# Exploring a nanobody interface with ribosomal protein bS6

The target was small ribosomal subunit protein bS6 from Chloroflexota.

Target sequence: MRSYELVFILQPELDDTAVEGLVEKVKGWITEAGGTVSKIDRWGKRRLAYPINKRREGQYILFDMNMPPAFSNELERNLRFQEQVMRFLIVNRD

Starting nanobody, numbered sequentially: EVQLLESGGGEVQPGGSLRLSCAASGFTLSSYHTSWYRQAPGKQREWVSIIKTDGDTNYAESVKGRFTISRDNAKNTLYLQMSSLRAEDTAVYYCARAKANSVFPDIPRYMQYWGQGTLVTVKP

A model of the two together, with the target as the first chain:
Amino acid sequence: MRSYELVFILQPELDDTAVEGLVEKVKGWITEAGGTVSKIDRWGKRRLAYPINKRREGQYILFDMNMPPAFSNELERNLRFQEQVMRFLIVNRD
Amino acid sequence: EVQLLESGGGEVQPGGSLRLSCAASGFTLSSYHTSWYRQAPGKQREWVSIIKTDGDTNYAESVKGRFTISRDNAKNTLYLQMSSLRAEDTAVYYCARAKANSVFPDIPRYMQYWGQGTLVTVKP
């Protein structure tokens, strides 16, 4: 197990129910791999630093989490396939 | 040891131009996403521009069309060409190297190394 931070940006059009559904989906992937999500920060809809796919806003979600390092590539793959996820980054924490 | 050293700042009239340089040492510049940031007196540090490992670039809306980021891989140096300068561009300018090649320049804690900065003053 290692500590990670995950940041991901969701489409600005998603309502609160859709956002929470996707948050729980991503959390579920991590917990099924034997990890834990210790903190979820919801920054809400924010203006992007620059446009992504012609959108100027996005909804930011940050996870503090632990997971097996071997799972990180699969988590990235799963996030890449989610249409509602505009951008993500997994950062190793010390 | 990773170091970033900015230079090229100074005083300029409105509408003028400056080119900032950031000499990188201890790493290959083109292997990391790198950015320019600026901090005006009394304000938070803000992102200005990014150049990615593949050469793709992005700009903050406030500088788009006026500033150009580039790099010279042979000199291991990052540049910011600034034109049509305005009073609101007065700031200390910093270069930074992204942690994990982050494309989240609006989250400054994802920058691992920072230069010490170079002052740009646009006279009123």

All structures and binding effects described here were computed, not measured.

## 1. N58V and D106F

Binder N58, in CDR2, rested against target Y50, while D106, in CDR3, touched target A49 and hydrogen-bonded to Y60. Once both substitutions were made, the predicted interaction was severely undermined. No reliable pose emerged. Losing the hydrogen bond may have contributed, but either substitution could have been responsible.

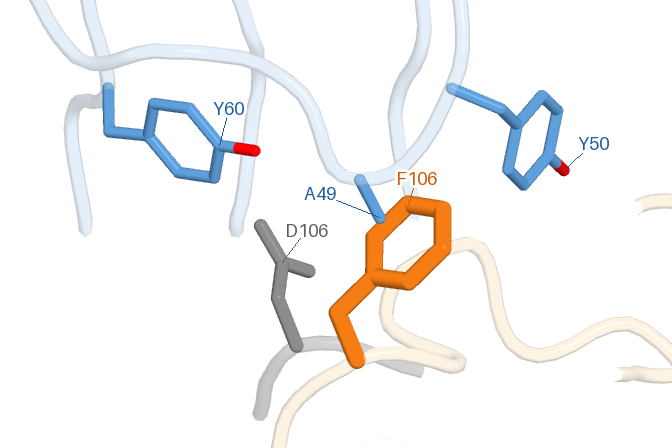
D106F overlaid on the reference pose near target A49, Y50 and Y60, with the old side chain gray, the new one orange and target residues blue. Here and below, any dashes link polar atoms that lie close in one sampled model; the text follows the consensus of the predictions, so the two can differ.

## 2. A100E and V103E

In CDR3, A100 grazed target L89, and V103 lay against target R87, making a backbone hydrogen bond to it. These substitutions produced much tighter predicted binding, and the mutant became the reference.

E103 kept the valine's contacts and added a salt bridge to R87, whereas E100 only brushed target L89 and I90. Binder K52 also gained a hydrogen bond to target Y50. Charge pairing was a plausible explanation, though neither glutamate was tested alone.

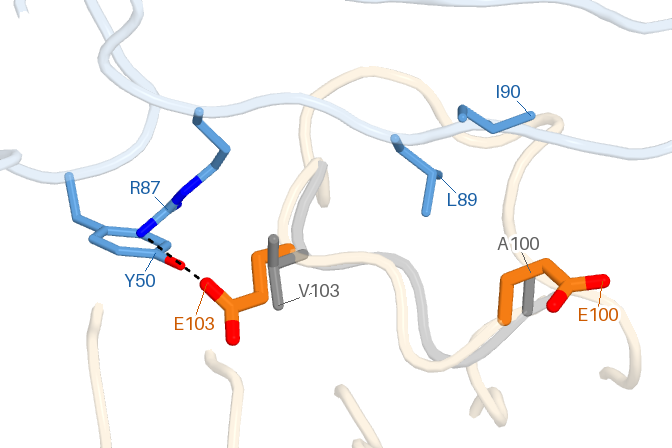
V103E and A100E with target Y50, R87, L89 and I90.

## 3. S102D and D106P

Binder S102, in CDR3, skimmed target L89, and D106 still engaged target A49 and Y60. The mutant was predicted to bind far less avidly than the reference and could not be placed with confidence. Proline cannot supply aspartate's side-chain hydrogen bond and may also have distorted the loop.

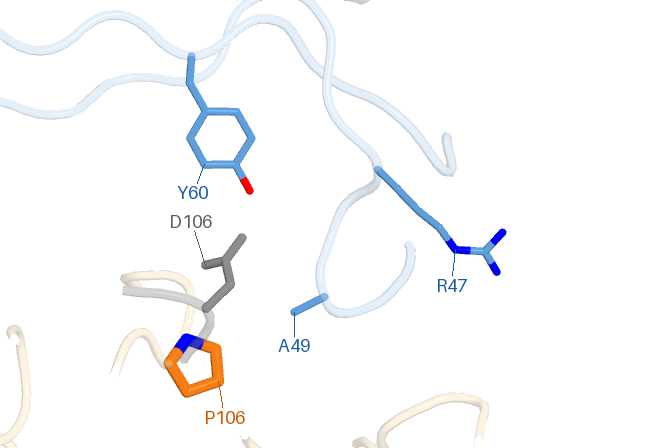
D106P overlaid on the reference pose beside target R47, A49 and Y60.

## 4. S102T, E103P and D106N

Binder S102 lay near target L89, E103 paired with target R87, and D106 bonded to target Y60. Together, the substitutions appeared highly detrimental to predicted binding. Without a dependable pose, contacts could not explain the drop.

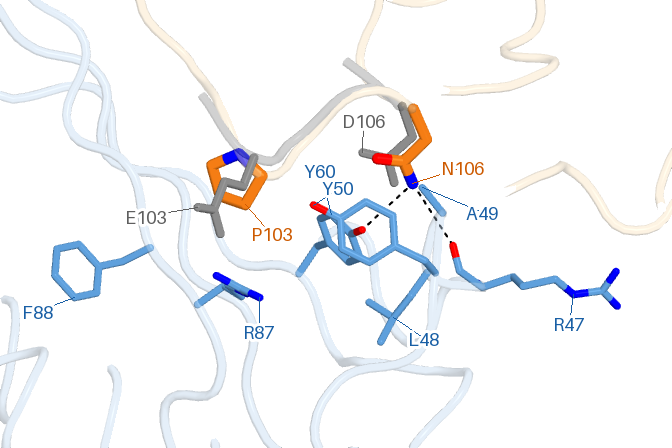
D106N and E103P among target R47, A49, Y50, Y60 and R87.

## 5. K99L and D106N

Binder K99, in CDR3, only just reached target V91, while D106 contacted target A49 and Y60. With this mutant, binding was expected to decrease relative to the reference.

L99 stayed peripheral, N106 retained the A49 contact and the Y60 hydrogen bond, and binder I107 gained contact with Y60. Each substitution removed a charge, but the contacts offered no clear explanation.

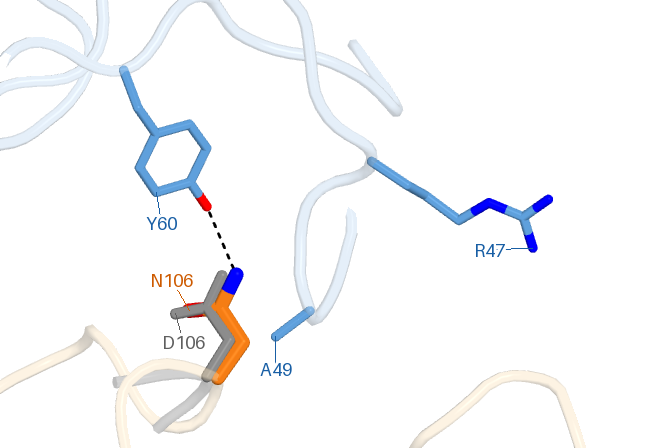
D106N with target R47, A49 and Y60.

## 6. K99R and E103P

Binder K99 grazed target V91, and E103 held target R87 through a salt bridge and a backbone hydrogen bond. Once both were replaced, the modelled interaction was greatly weakened.

R99 found no consistent partner. P103 still leaned on R87 but lost both polar interactions, a likely cost in this setting.

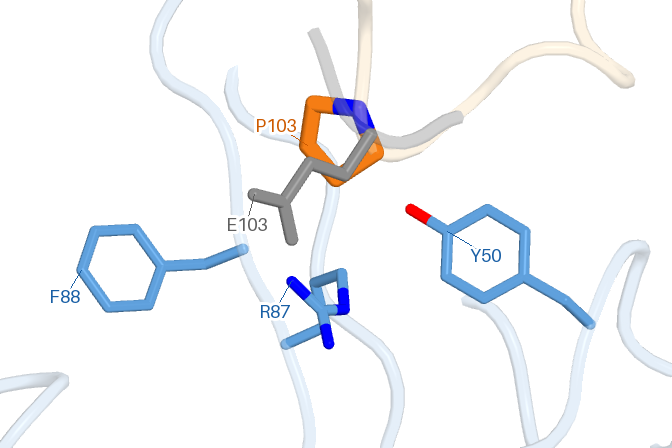
E103P beside target Y50, R87 and F88.

## 7. E103P, P105A and D106N

In CDR3, E103 paired with target R87, P105 sat against target A49 and Y50, and D106 engaged A49 and Y60. This combination produced tighter predicted binding and became the reference.

P103 touched both Y50 and R87, while A105 barely reached A49. N106 kept the Y60 hydrogen bond and added one to the backbone of target R47, and binder N58 bonded to the backbone of target L48. Removing the rigid proline at 105 may have let the loop accommodate one at 103.

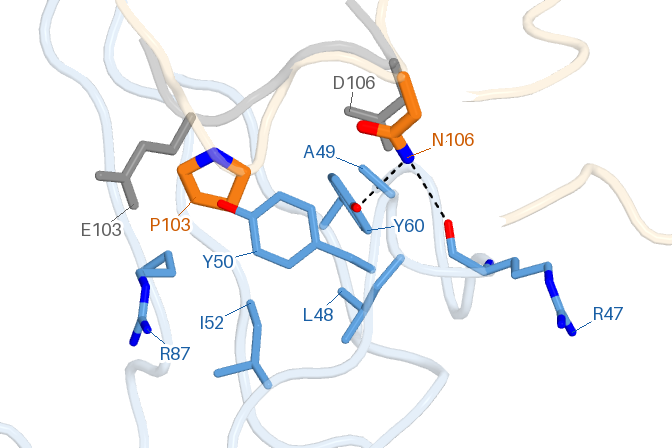
D106N and E103P with target R47, L48, A49, Y50, Y60 and R87.

## 8. S102T

Binder S102 now made only glancing contact with target Y50. The S102T mutant was predicted to bind more avidly than the reference and took its place.

T102 brushed target Y50 and L89, and binder H33 settled against Y50, although binder I50 lost contact with target A49. The branched threonine may have steadied the loop. This design differed from mutant 4 only by P105A, so that substitution was decisive in this background.

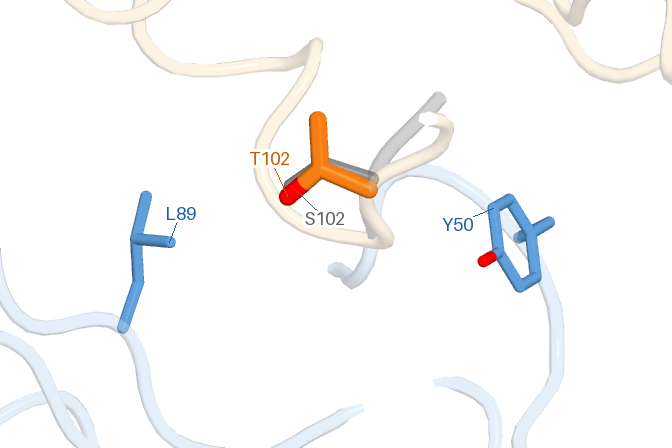
S102T near target Y50 and L89.

## 9. I50Y, N58M and N106L

In CDR2, binder I50 touched target Y50, and N58 bonded to the backbone of target A49. Binder N106 bonded to target Y60 and the R47 backbone. Replacing all three appeared strongly detrimental to predicted binding. No trustworthy pose remained, perhaps because methionine and leucine side chains could not replace the asparagines' hydrogen bonds.

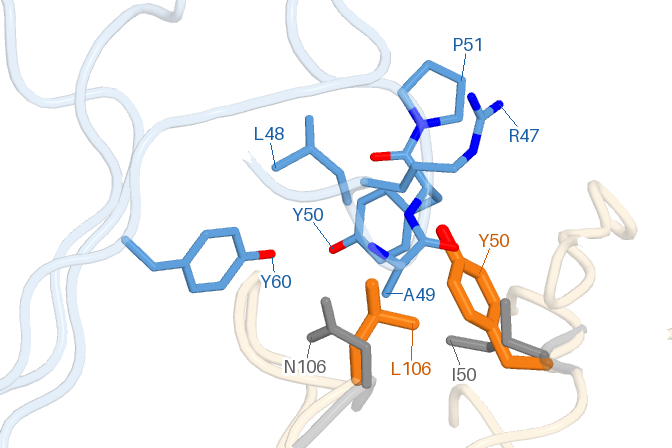
Binder N106L and I50Y overlaid on the reference pose near target R47, A49, Y50 and Y60.

## 10. Y110I

Binder Y110, in CDR3, hydrogen-bonded to target E5 and covered V7, L89 and V91 on the target's strands. With Y110I, binding was expected to fall below that of the reference.

Isoleucine retained only the L89 contact. Hydrophobicity alone apparently could not replace the ring's reach and its hydroxyl group.

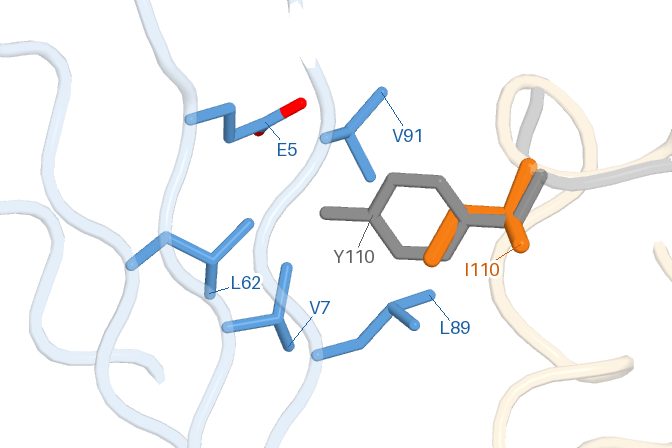
Y110I with target E5, V7, L62, L89 and V91.

## 11. Y110R

The reference's Y110 served both target E5 and the neighboring hydrophobic patch. Once Y110R was made, the predicted interaction was badly undermined.

Arginine formed a salt bridge with E5 but gave up the nonpolar contacts, and binder F104 lost touch with target Y60. The charge pair seemed poor compensation for uncovering the patch.

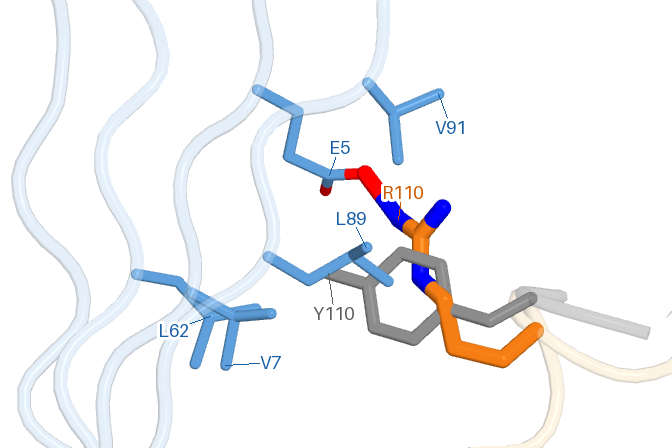
Y110R with target E5, V7, L62, L89 and V91.

## 12. P103L and Y110W

Binder P103 nestled against target Y50 and R87, while Y110 spanned target E5, V7, L89 and V91. The pair of substitutions produced much weaker predicted binding, with no convincing pose. Tryptophan may have been too bulky, or leucine may have loosened the loop.

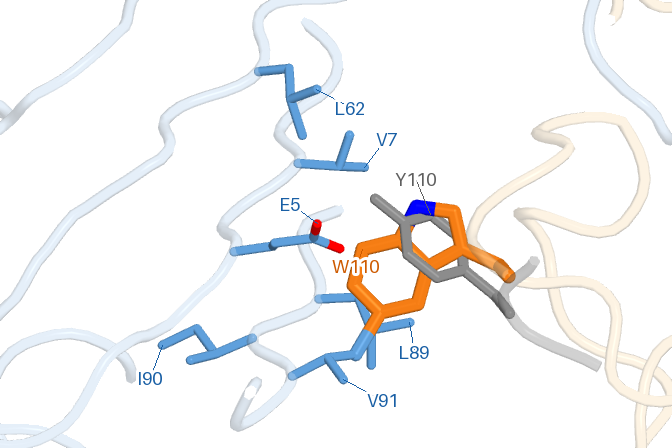
Y110W near target E5, V7, L89 and V91.

## 13. K52F, N58F and N106W

Binder K52 and N58, both in CDR2, touched target Y50, and N58 and N106 hydrogen-bonded to the target backbone. The mutant was predicted to bind far less avidly than the reference. Its placement was uncertain, but three large rings plausibly crowded a region better suited to small polar groups.

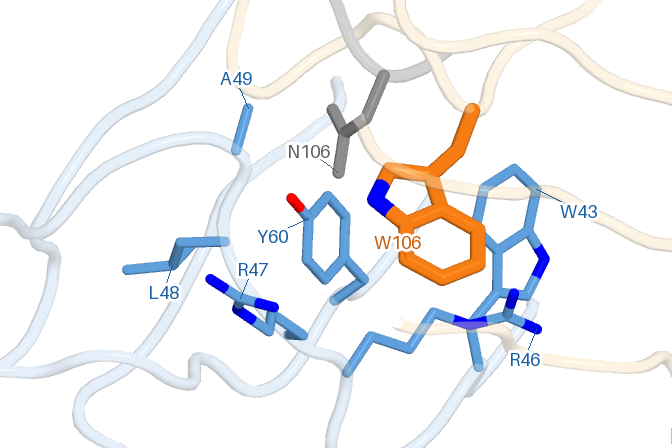
N106W among target W43, R47, A49 and Y60.

## 14. F104Y

Binder F104, in CDR3, sat among target V7, I9, Y60, R87, F88 and L89. F104Y appeared severely detrimental to computed binding and left no reliable pose. The only addition was a hydroxyl, suggesting that this largely nonpolar pocket lacked room or a hydrogen-bond partner for it.

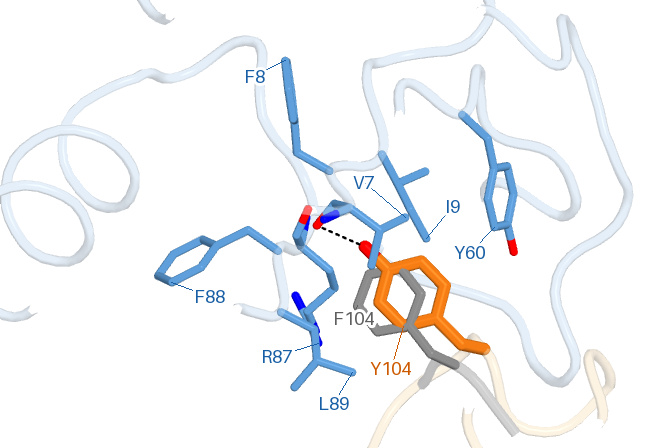
F104Y with target V7, I9, Y60, R87, F88 and L89.

## 15. F104I

The reference's F104 filled that same pocket on the target's strands. With isoleucine there, binding was expected to decrease sharply.

I104 reached target I9, Y60 and L89 but no longer V7, R87 or F88, and binder N106 lost its hydrogen bond to Y60. New contacts with target A49 and Y50 apparently could not offset an underfilled pocket.

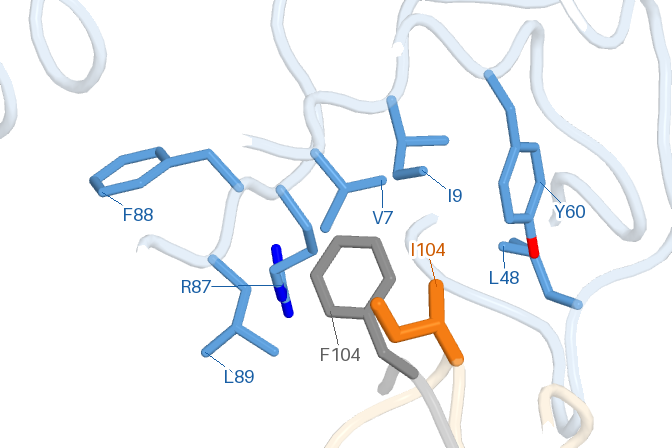
F104I with target V7, I9, Y60, R87, F88 and L89.

## 16. I50F, R109W and Y110R

Binder I50 touched target Y50. In CDR3, R109 formed a salt bridge with target E5, and Y110 hydrogen-bonded to it. Once all three substitutions were made, the predicted interaction was greatly undermined, and no credible pose emerged. Y110R had been costly alone, so the roles of the other two remained unclear.

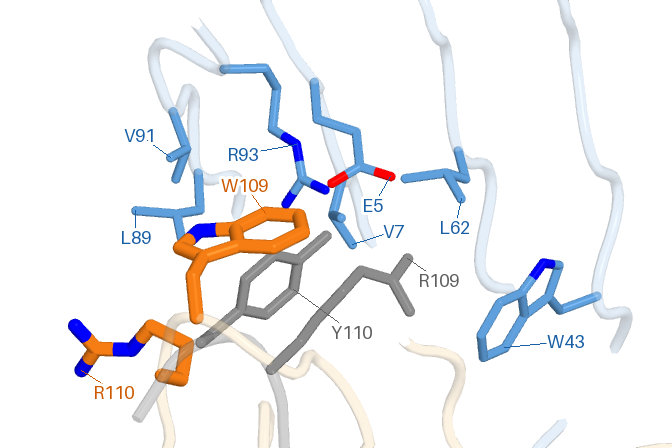
Y110R and R109W near target E5, V7, W43, L89 and V91.

## What this target wants from a binder

The best design was mutant 8, predicted to bind far better than the start. Relative to that nanobody, it carried A100E, S102T, V103P, P105A and D106N.

Final sequence: EVQLLESGGGEVQPGGSLRLSCAASGFTLSSYHTSWYRQAPGKQREWVSIIKTDGDTNYAESVKGRFTISRDNAKNTLYLQMSSLRAEDTAVYYCARAKENTPFANIPRYMQYWGQGTLVTVKP

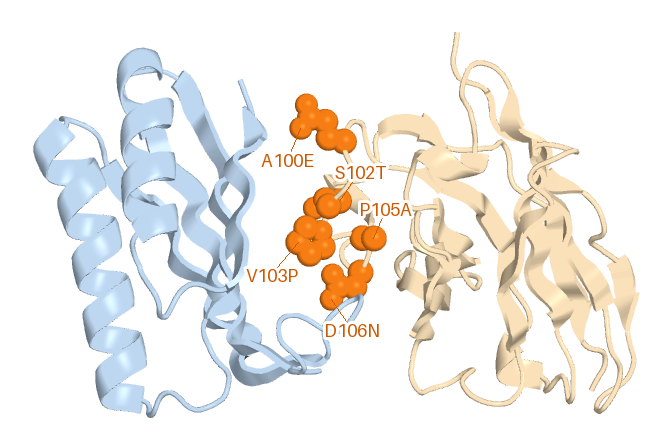
The final complex, with the target pale blue, the binder pale orange and the substituted side chains as orange spheres.

The predictions favored two aromatic anchors on the target's strands: phenylalanine at binder position 104 in the pocket around target V7, I9 and Y60, and tyrosine at 110, covering nonpolar residues while bonding to target E5. Binder R109 also paired with E5, though it was never changed alone.

Along target R47 to Y50, the favored design used asparagines at 58 and 106 to bond to the backbone, while binder H33, I50, K52 and P103 surrounded target Y50. Threonine was preferred to serine at 102. Loop context mattered, as P103 and N106 featured in improvements only alongside A105.

The predictions argued against replacing either anchor, even with a close relative such as tyrosine at 104. They also disfavored every mutant with a hydrophobic residue at 58 or 106, although those substitutions always came with others.